# Editing a minibinder against DinB

The target was the bacterial damage-inducible protein DinB.

Target sequence: MNTEHFPDYYKNYVQNVPEGHPLDLLDYSLKELLSALMMITEDEASKGYAPGKWSIKDILQHLIDTERIFTYRALAFARGEGQELPGYDHDSYANNAMANYRSLKLLLEELKRLRVCTKDLFASFSEEMLQRKGVANGQTVSVEQLHYIIVGHELHHLKVINEKYEFKYKR

Starting binder sequence: RLALDDLSDDELREGRASAFLYPGDEGRAAIRRILRAVAGVEDDEDDDEYDELIDEIIELEEEWLASQ

Here is the predicted structure of the unmutated complex.
Amino acid sequence: MNTEHFPDYYKNYVQNVPEGHPLDLLDYSLKELLSALMMITEDEASKGYAPGKWSIKDILQHLIDTERIFTYRALAFARGEGQELPGYDHDSYANNAMANYRSLKLLLEELKRLRVCTKDLFASFSEEMLQRKGVANGQTVSVEQLHYIIVGHELHHLKVINEKYEFKYKR
Amino acid sequence: RLALDDLSDDELREGRASAFLYPGDEGRAAIRRILRAVAGVEDDEDDDEYDELIDEIIELEEEWLASQ
């Protein structure tokens, strides 16, 4: 998609987002991610592609955490929040989440349920609310831009999974 | 007539992702569209021959989830 109106910080995420309605893109992105992960084993899900790299479970937990944070930002800005919102330390959250102690099933089910809530939140916003802006992590973004950033962030991690991780897939 | 062994791994994963993501009739319809594309058939609202294969795909997904 055209990234000209996005903060430079997010352009690498959103450049790979296809054209489409944001609510449809949330479904598209999740279906693509699920398709890549169906039939993997718990052992495959618990490993990174190299020492020190996130496992699939770490990535899933990170996607869940980040979607919760981005939807909080969207909620706050849609409600007229004037306060600048902080960034967060991705590595610290991943280390403290201990995602490998969680089952793959529960992570996938949490992401599915979270996505329903994300869609309901964005569908509730008026056109005027979608245009509202705020500052988070030093970046000025609109509520509508956060919608595309969630999709782009997920597709970025899917690209990493497809390019770096190898699975035998159990049929 | 399609069977599980006729599906590529990608086609099977997409079908199982659809079963996981969409409950009930919506999931079945999504899987049916995949199977029609594999078979090269574009229409047919009255094609019941896929119902058994759809059931098998859903059962595989439910078994996989139960094993996690």

All structures described here, and the effect of every edit on binding, were predicted by computation rather than measured.

## Leucine 21 to tyrosine

With the edit of binder leucine 21 to tyrosine in place, predicted binding was far weaker than for the starting design. Leu21, in helix 1, had rested against the target's Leu30, Lys31 and Leu34. The variant could not be placed reliably, so there were no new contacts to inspect, but a rigid aromatic ring may have been too bulky for this patch. The starting sequence remained the working design.

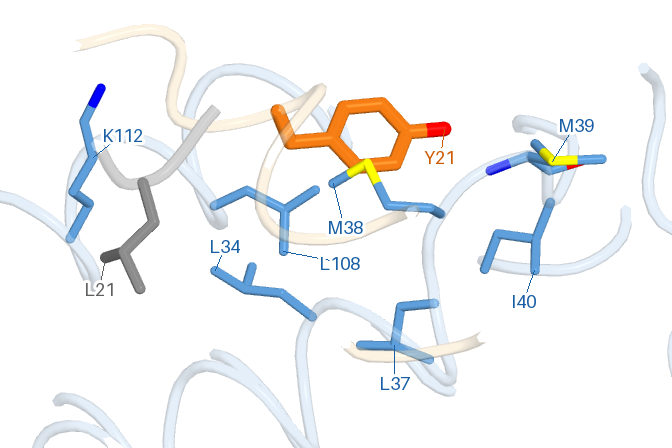
Leucine 21 to tyrosine, laid onto the earlier design's pose, with the old side chain gray, the new one orange and target residues, including Leu34, Met38 and Lys112, blue. These views use one predicted model apiece and draw its polar contacts as dashes; the discussion ignores those that don't recur across predictions.

## Leucine 21 to methionine

After the edit of leucine 21 to methionine, predicted binding appeared to improve. Met21 kept the contacts with target Leu30, Lys31 and Leu34 and also reached Asp27. A longer, unbranched hydrophobic chain probably followed the surface of this target helix more closely. This variant became the working design.

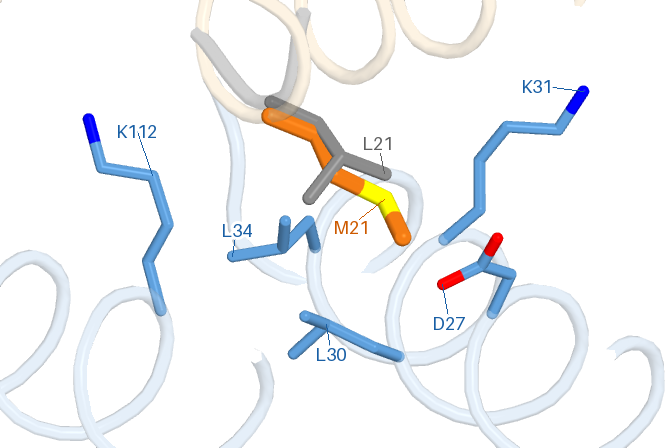
Leucine 21 to methionine, beside target Asp27, Leu30, Lys31 and Leu34.

## Methionine 21 to glutamine and tryptophan 64 to tyrosine

If methionine 21 went to glutamine and tryptophan 64 to tyrosine, binding was expected to be far poorer. No reliable complex emerged, and neither edit was kept. Trp64, in binder helix 3, had covered target Met38, Met39, Leu104 and Leu108 and hydrogen-bonded to the backbone of Ile40. Tyrosine offered a smaller ring there, while glutamine brought a polar amide to a largely hydrophobic contact. Either edit, or both, could have been responsible.

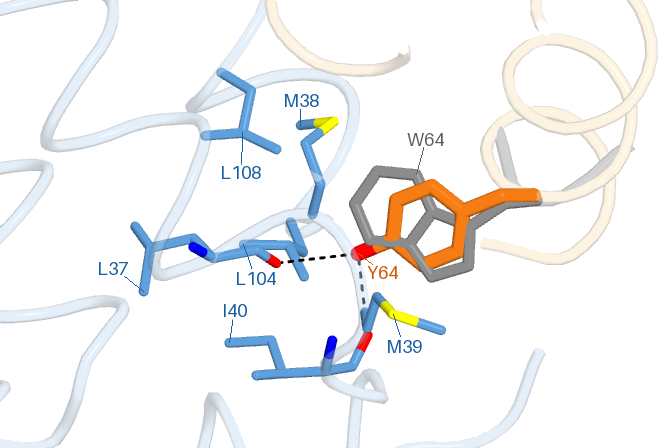
Tryptophan 64 to tyrosine, with target Met38, Met39, Ile40, Leu104 and Leu108.

## Leucine 7 to phenylalanine and glutamate 14 to aspartate

With leucine 7 changed to phenylalanine and glutamate 14 to aspartate, modelled binding was weaker than for the working design. The binder's loop lost the backbone hydrogen bond from position 7 to target Arg171. In helix 1, the shorter Asp14 kept the salt bridge to target Lys31 but no longer lay against it, and binder Ser18 gained a hydrogen bond to that lysine. The two effects could not be separated, and both edits were dropped.

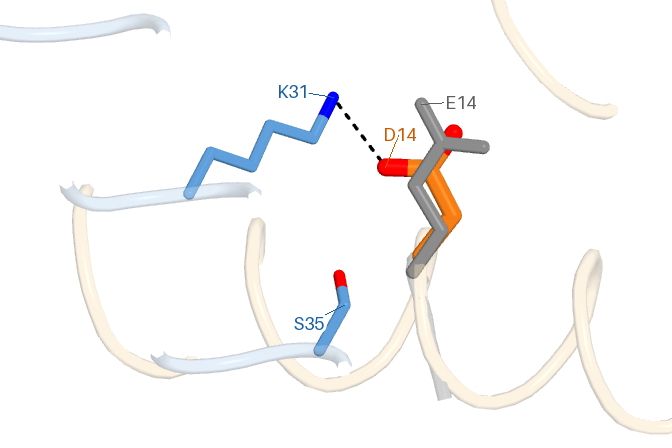
Glutamate 14 to aspartate, near target Lys31 and Ser35.

## Arginine 16 to methionine

Computed binding after the edit of arginine 16 to methionine was, tentatively, improved. Both side chains reached from helix 1 to target Met38 and Met39, so the partners were unchanged. Methionine plausibly suited that nonpolar pair better because it brought no charge needing solvation. Elsewhere, binder Gln68 picked up a contact with target Leu104. Met16 joined Met21 in the working design.

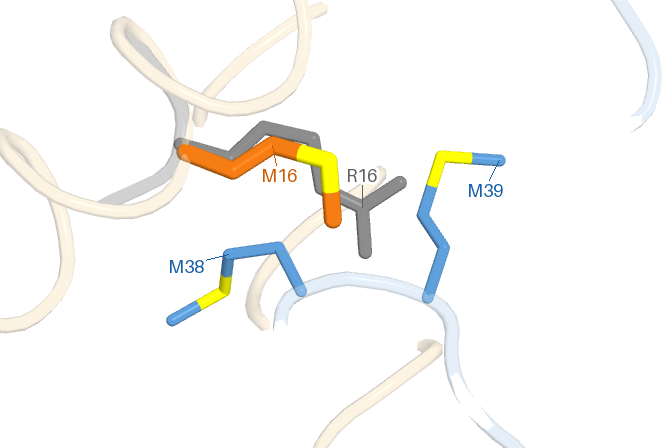
Arginine 16 to methionine, against target Met38 and Met39.

## Leucine 35 to valine

If binder leucine 35 was changed to valine, predicted binding was comparable to that of the working design. Neither residue made lasting contact with the target from this position in helix 2, which probably explained the indifference. Leucine stayed.

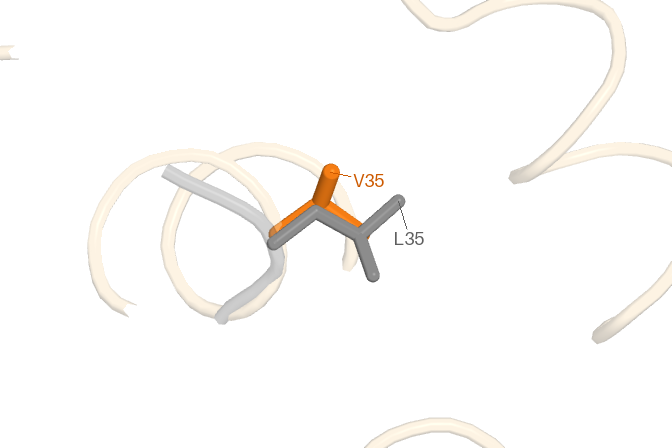
Binder leucine 35 to valine, with no target residue close enough to draw.

## Glutamine 68 to tyrosine

With glutamine 68 changed to tyrosine, predicted binding was weaker than for the working design. Gln68, the binder's last residue, had hydrogen-bonded to the backbone of target Glu42 and leaned on Leu104 and Lys105. Tyr68 bonded to the backbone of target Ile40, Thr41 and Glu42 and touched Thr41, Glu42 and Leu104, but left Lys105. Losing the lysine may have mattered, though the contacts did not clearly explain the decline. Despite its extra hydrogen bonds, the variant was set aside.

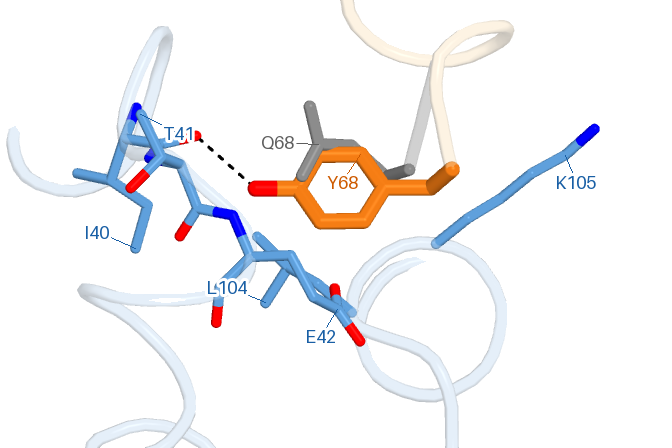
Glutamine 68 to tyrosine, among target Ile40, Thr41, Glu42, Leu104 and Lys105.

## Glutamate 56 to glutamine

After the edit of glutamate 56 to glutamine, modelled binding seemed unchanged. This removed a negative charge from a part of binder helix 3 that had no stable contact with the target before or after. The edit was not carried forward.

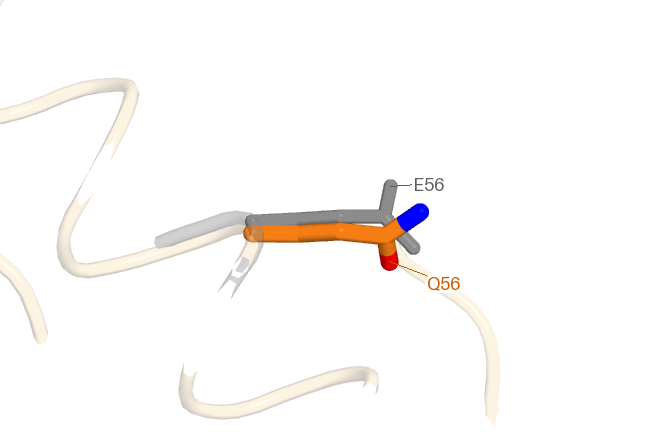
Glutamate 56 to glutamine, with no target residue within drawing range.

## Aspartate 44 to asparagine

If aspartate 44 went to asparagine, binding was expected to be much the same. Here too an acid became its amide, this time in a binder loop, and neither form engaged the target. The working design kept Asp44.

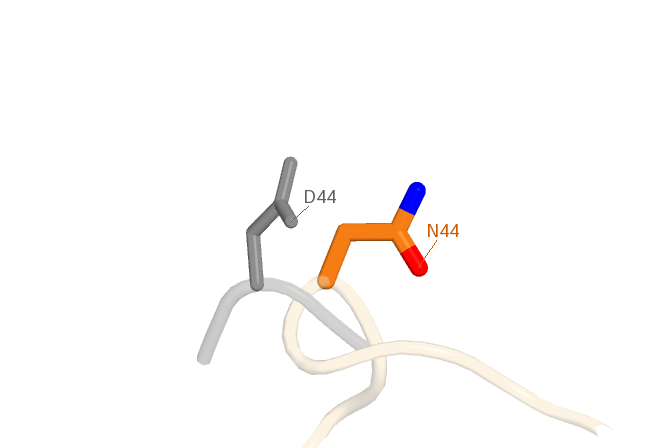
Aspartate 44 to asparagine, with no target residue near enough to show.

## Aspartate 9 to arginine

With aspartate 9 changed to arginine, computed binding was about the same as for the working design. Asp9, in helix 1, had lain against target Arg171 and formed a salt bridge with it, whereas Arg9 hydrogen-bonded to that residue's backbone. Tolerance of a charge reversal suggested that the salt bridge was worth little, or that the new bond made up for it. Asp9 was retained.

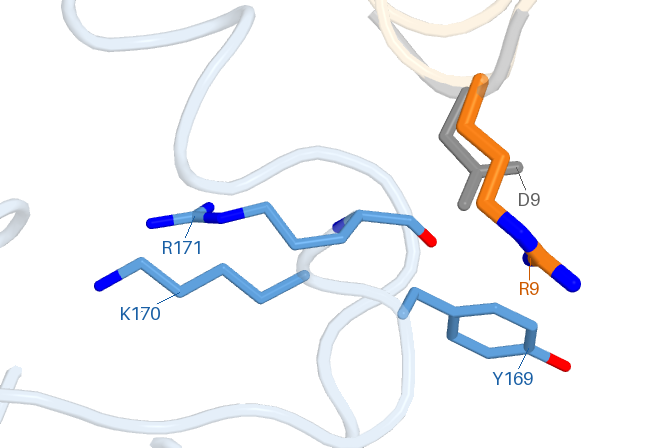
Aspartate 9 to arginine, beside target Tyr169, Lys170 and Arg171.

## Valine 41 to glutamate

Predicted binding after the edit of binder valine 41 to glutamate looked unchanged. This loop position had no persistent partner on the target, and the added charge found none. The working design stayed as it was.

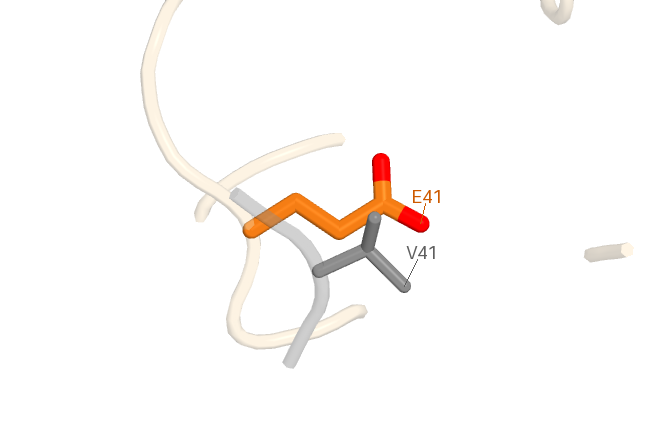
Binder valine 41 to glutamate, with no target residue close enough to appear.

## Glutamine 68 to arginine

If glutamine 68 was changed to arginine, modelled binding was comparable. Arg68 stayed against target Leu104 and Lys105, while its hydrogen bond moved from the backbone of Glu42 to that of Ile40. Taken with the tyrosine variant, this hinted that a flexible chain lying along Lys105 mattered more than the exact hydrogen-bond partner. Gln68 remained.

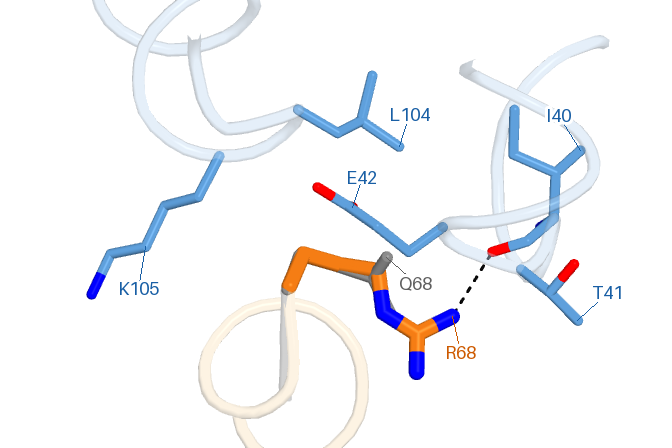
Glutamine 68 to arginine, with target Ile40, Glu42, Leu104 and Lys105.

## Aspartate 5 to glutamate and glutamate 61 to methionine

With aspartate 5 changed to glutamate and glutamate 61 to methionine, predicted binding was stronger than for the working design. Before and after, loop position 5 only grazed target Arg171, and position 61 in helix 3 only brushed target Met38. The new contacts lay elsewhere: the backbone of binder Ser8 bonded to target Arg171, and binder Leu12 settled against Arg171 and regained its starting contact with Met39. A small adjustment of the pose may have helped, but neither edit could be credited alone. Both entered the working design.

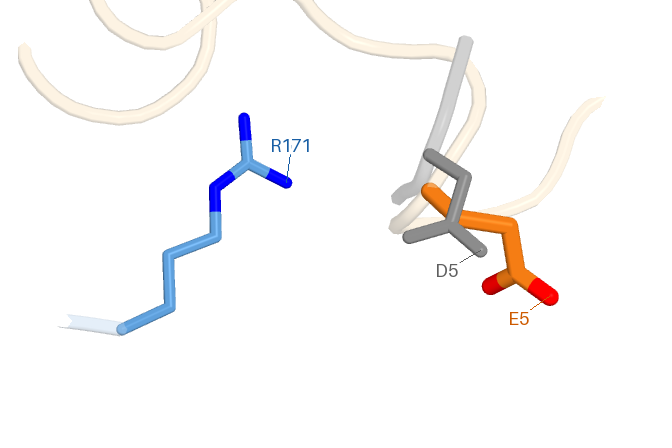
Aspartate 5 to glutamate, near target Arg171.

## Alanine 37 to arginine

After the edit of binder alanine 37 to arginine, computed binding appeared unchanged. Neither side chain held on to the target from helix 2. The backbone bonds from binder Leu4 and Ser8 to target Arg171 disappeared, as did the contact of binder Leu12 with target Met39, suggesting that these were dispensable. The edit was not kept.

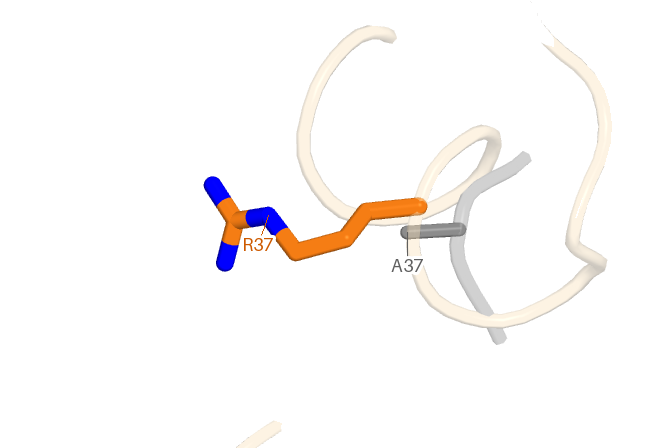
Binder alanine 37 to arginine, with no target residue near enough to draw.

## Serine 18 to leucine

If serine 18 went to leucine, binding was expected to be similar to that of the working design. This helix 1 position traded a hydrogen bond to target Lys31 for packing against the same residue. Binder Glu14 also came close to the like-charged target Glu32, and binder Leu12 lost touch with target Met39 and Arg171. These changes may have been minor or may have cancelled out. Ser18 stayed.

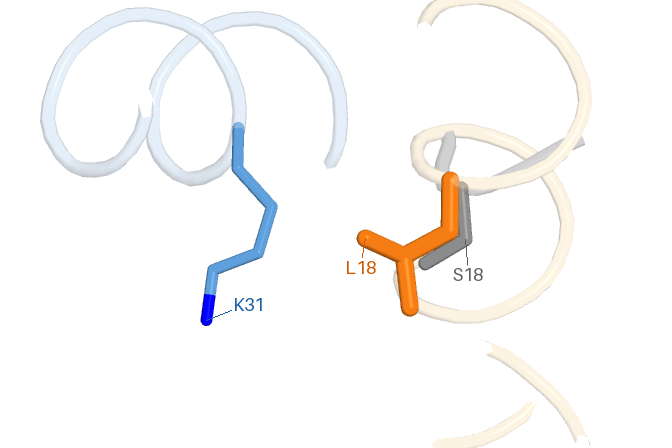
Serine 18 to leucine, beside target Lys31.

## Arginine 13 to glutamate and methionine 16 to phenylalanine

With arginine 13 changed to glutamate and methionine 16 to phenylalanine, predicted binding was far weaker than for the working design. Arg13, in helix 1, had hydrogen-bonded to the backbone of target Ser35 and stretched across Ser35, Met38, Met39 and Tyr169. Glu13 kept only the packing against Ser35. Phe16 still met target Met38 and Met39, while binder Leu12 lost Met39. The contacts pointed toward position 13, but a cost from the bulkier Phe16 could not be excluded. Both edits were discarded.

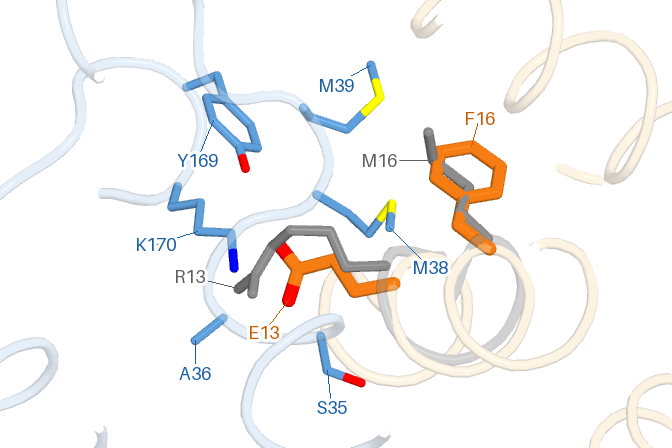
Arginine 13 to glutamate and methionine 16 to phenylalanine, with target Ser35, Met38, Met39 and Tyr169.

## Arginine 13 to methionine and methionine 21 to arginine

After the edits of arginine 13 to methionine and methionine 21 to arginine, modelled binding appeared greatly reduced. The variant had no dependable placement, so any explanation rested on the old contacts. Methionine could not have replaced arginine's hydrogen bond to target Ser35, and Arg21 would have put a charge beside target Leu30 and Leu34. Either might have been costly, and neither was kept.

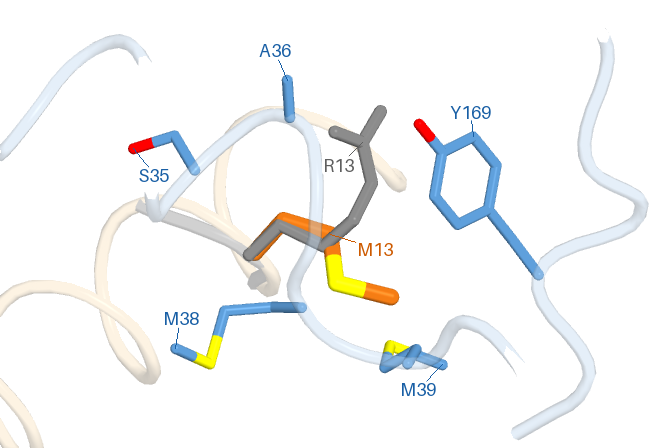
Arginine 13 to methionine, laid onto the earlier design's pose, with target Ser35, Met38, Met39 and Tyr169.

## Arginine 13 to asparagine

If arginine 13 alone was changed to asparagine, predicted binding was poorer. Asn13 preserved the hydrogen bond to the backbone of target Ser35 and still touched Ser35 and Met38, but fell short of Met39 and Tyr169. Binder Leu4, Leu7 and Ser8 also lost their backbone bonds to target Arg171. Arginine's reach therefore seemed to count, beyond its ability to donate a hydrogen bond, and it stayed in the working design.

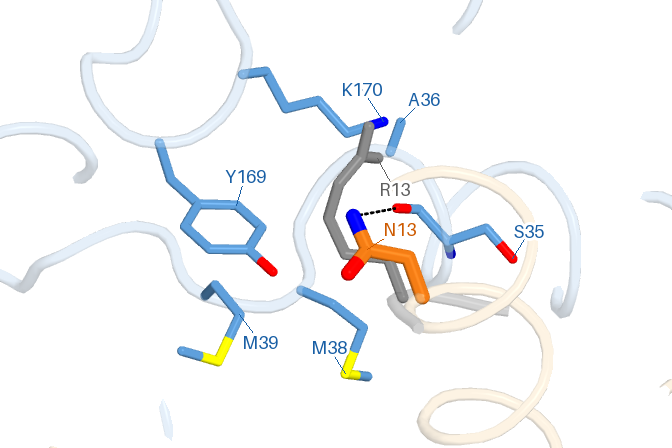
Arginine 13 to asparagine, with target Ser35, Met38, Met39 and Tyr169.

## Aspartate 48 to proline

With aspartate 48 changed to proline, computed binding was about the same as for the working design. This binder loop position made no sustained target contact in either form and apparently accepted the stiffer backbone. Binder Leu12 again slipped off target Met39 without evident cost. The edit was not adopted.

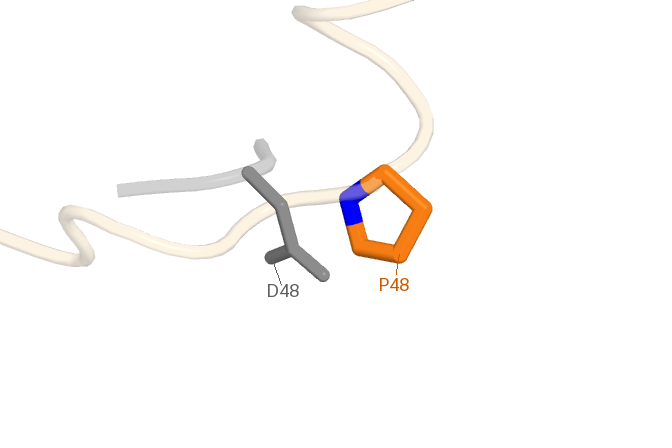
Aspartate 48 to proline, with the old binder laid onto the new pose and no target residue close enough to draw.

## The final design and what DinB wanted from a binder

The best design overall carried leucine 21 to methionine, arginine 16 to methionine, aspartate 5 to glutamate and glutamate 61 to methionine. Its predicted binding was far better than that of the starting design, and its interface was modelled with confidence.

Final binder sequence: RLALEDLSDDELREGMASAFMYPGDEGRAAIRRILRAVAGVEDDEDDDEYDELIDEIIELMEEWLASQ

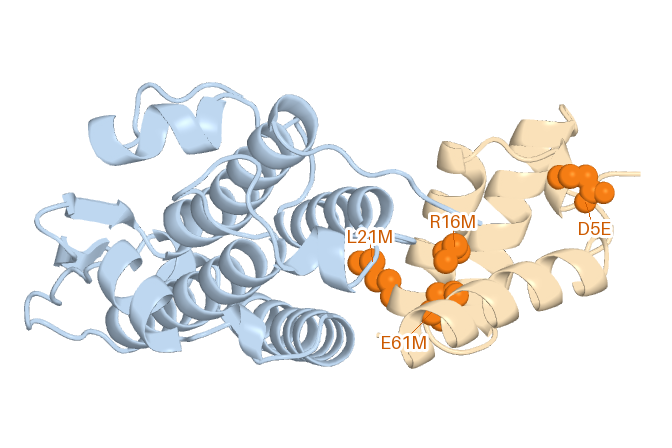
The whole final complex, with the target pale blue, the binder pale orange and the side chains that differ from the start as orange spheres.

The predictions favored a binder that laid helix 1 along the target surface running from Asp27 to Met39. Flexible hydrophobic side chains did best at binder positions 16 and 21, where methionine outperformed arginine and leucine respectively. Position 13 favored arginine, which combined a hydrogen bond to the target backbone with reach to Met39 and Tyr169. Binder Ala17 sat against target Leu34 and Ser35, and binder Phe20 bridged to the target helix bearing Leu108 and Lys112, though neither was varied.

From helix 3, binder Trp64 covered target Met38, Met39, Leu104 and Leu108, but its importance was never tested alone. Position 68 accepted glutamine or arginine, both flexible, polar and in contact with target Lys105. Binder Glu14 and Ser18 engaged target Lys31, while the contacts with target Arg171 often shifted without penalty. Glu5 and Met61 were favored only as a pair.

The predictions argued against tyrosine at binder position 21 or 68 and against shortening Arg13 to asparagine. Paired edits also cast suspicion on polar or charged residues at 21, glutamate or methionine at 13, phenylalanine at 7 or 16, aspartate at 14 and tyrosine at 64. Edits away from the interface made little difference, and extra hydrogen bonds alone did not ensure stronger predicted binding.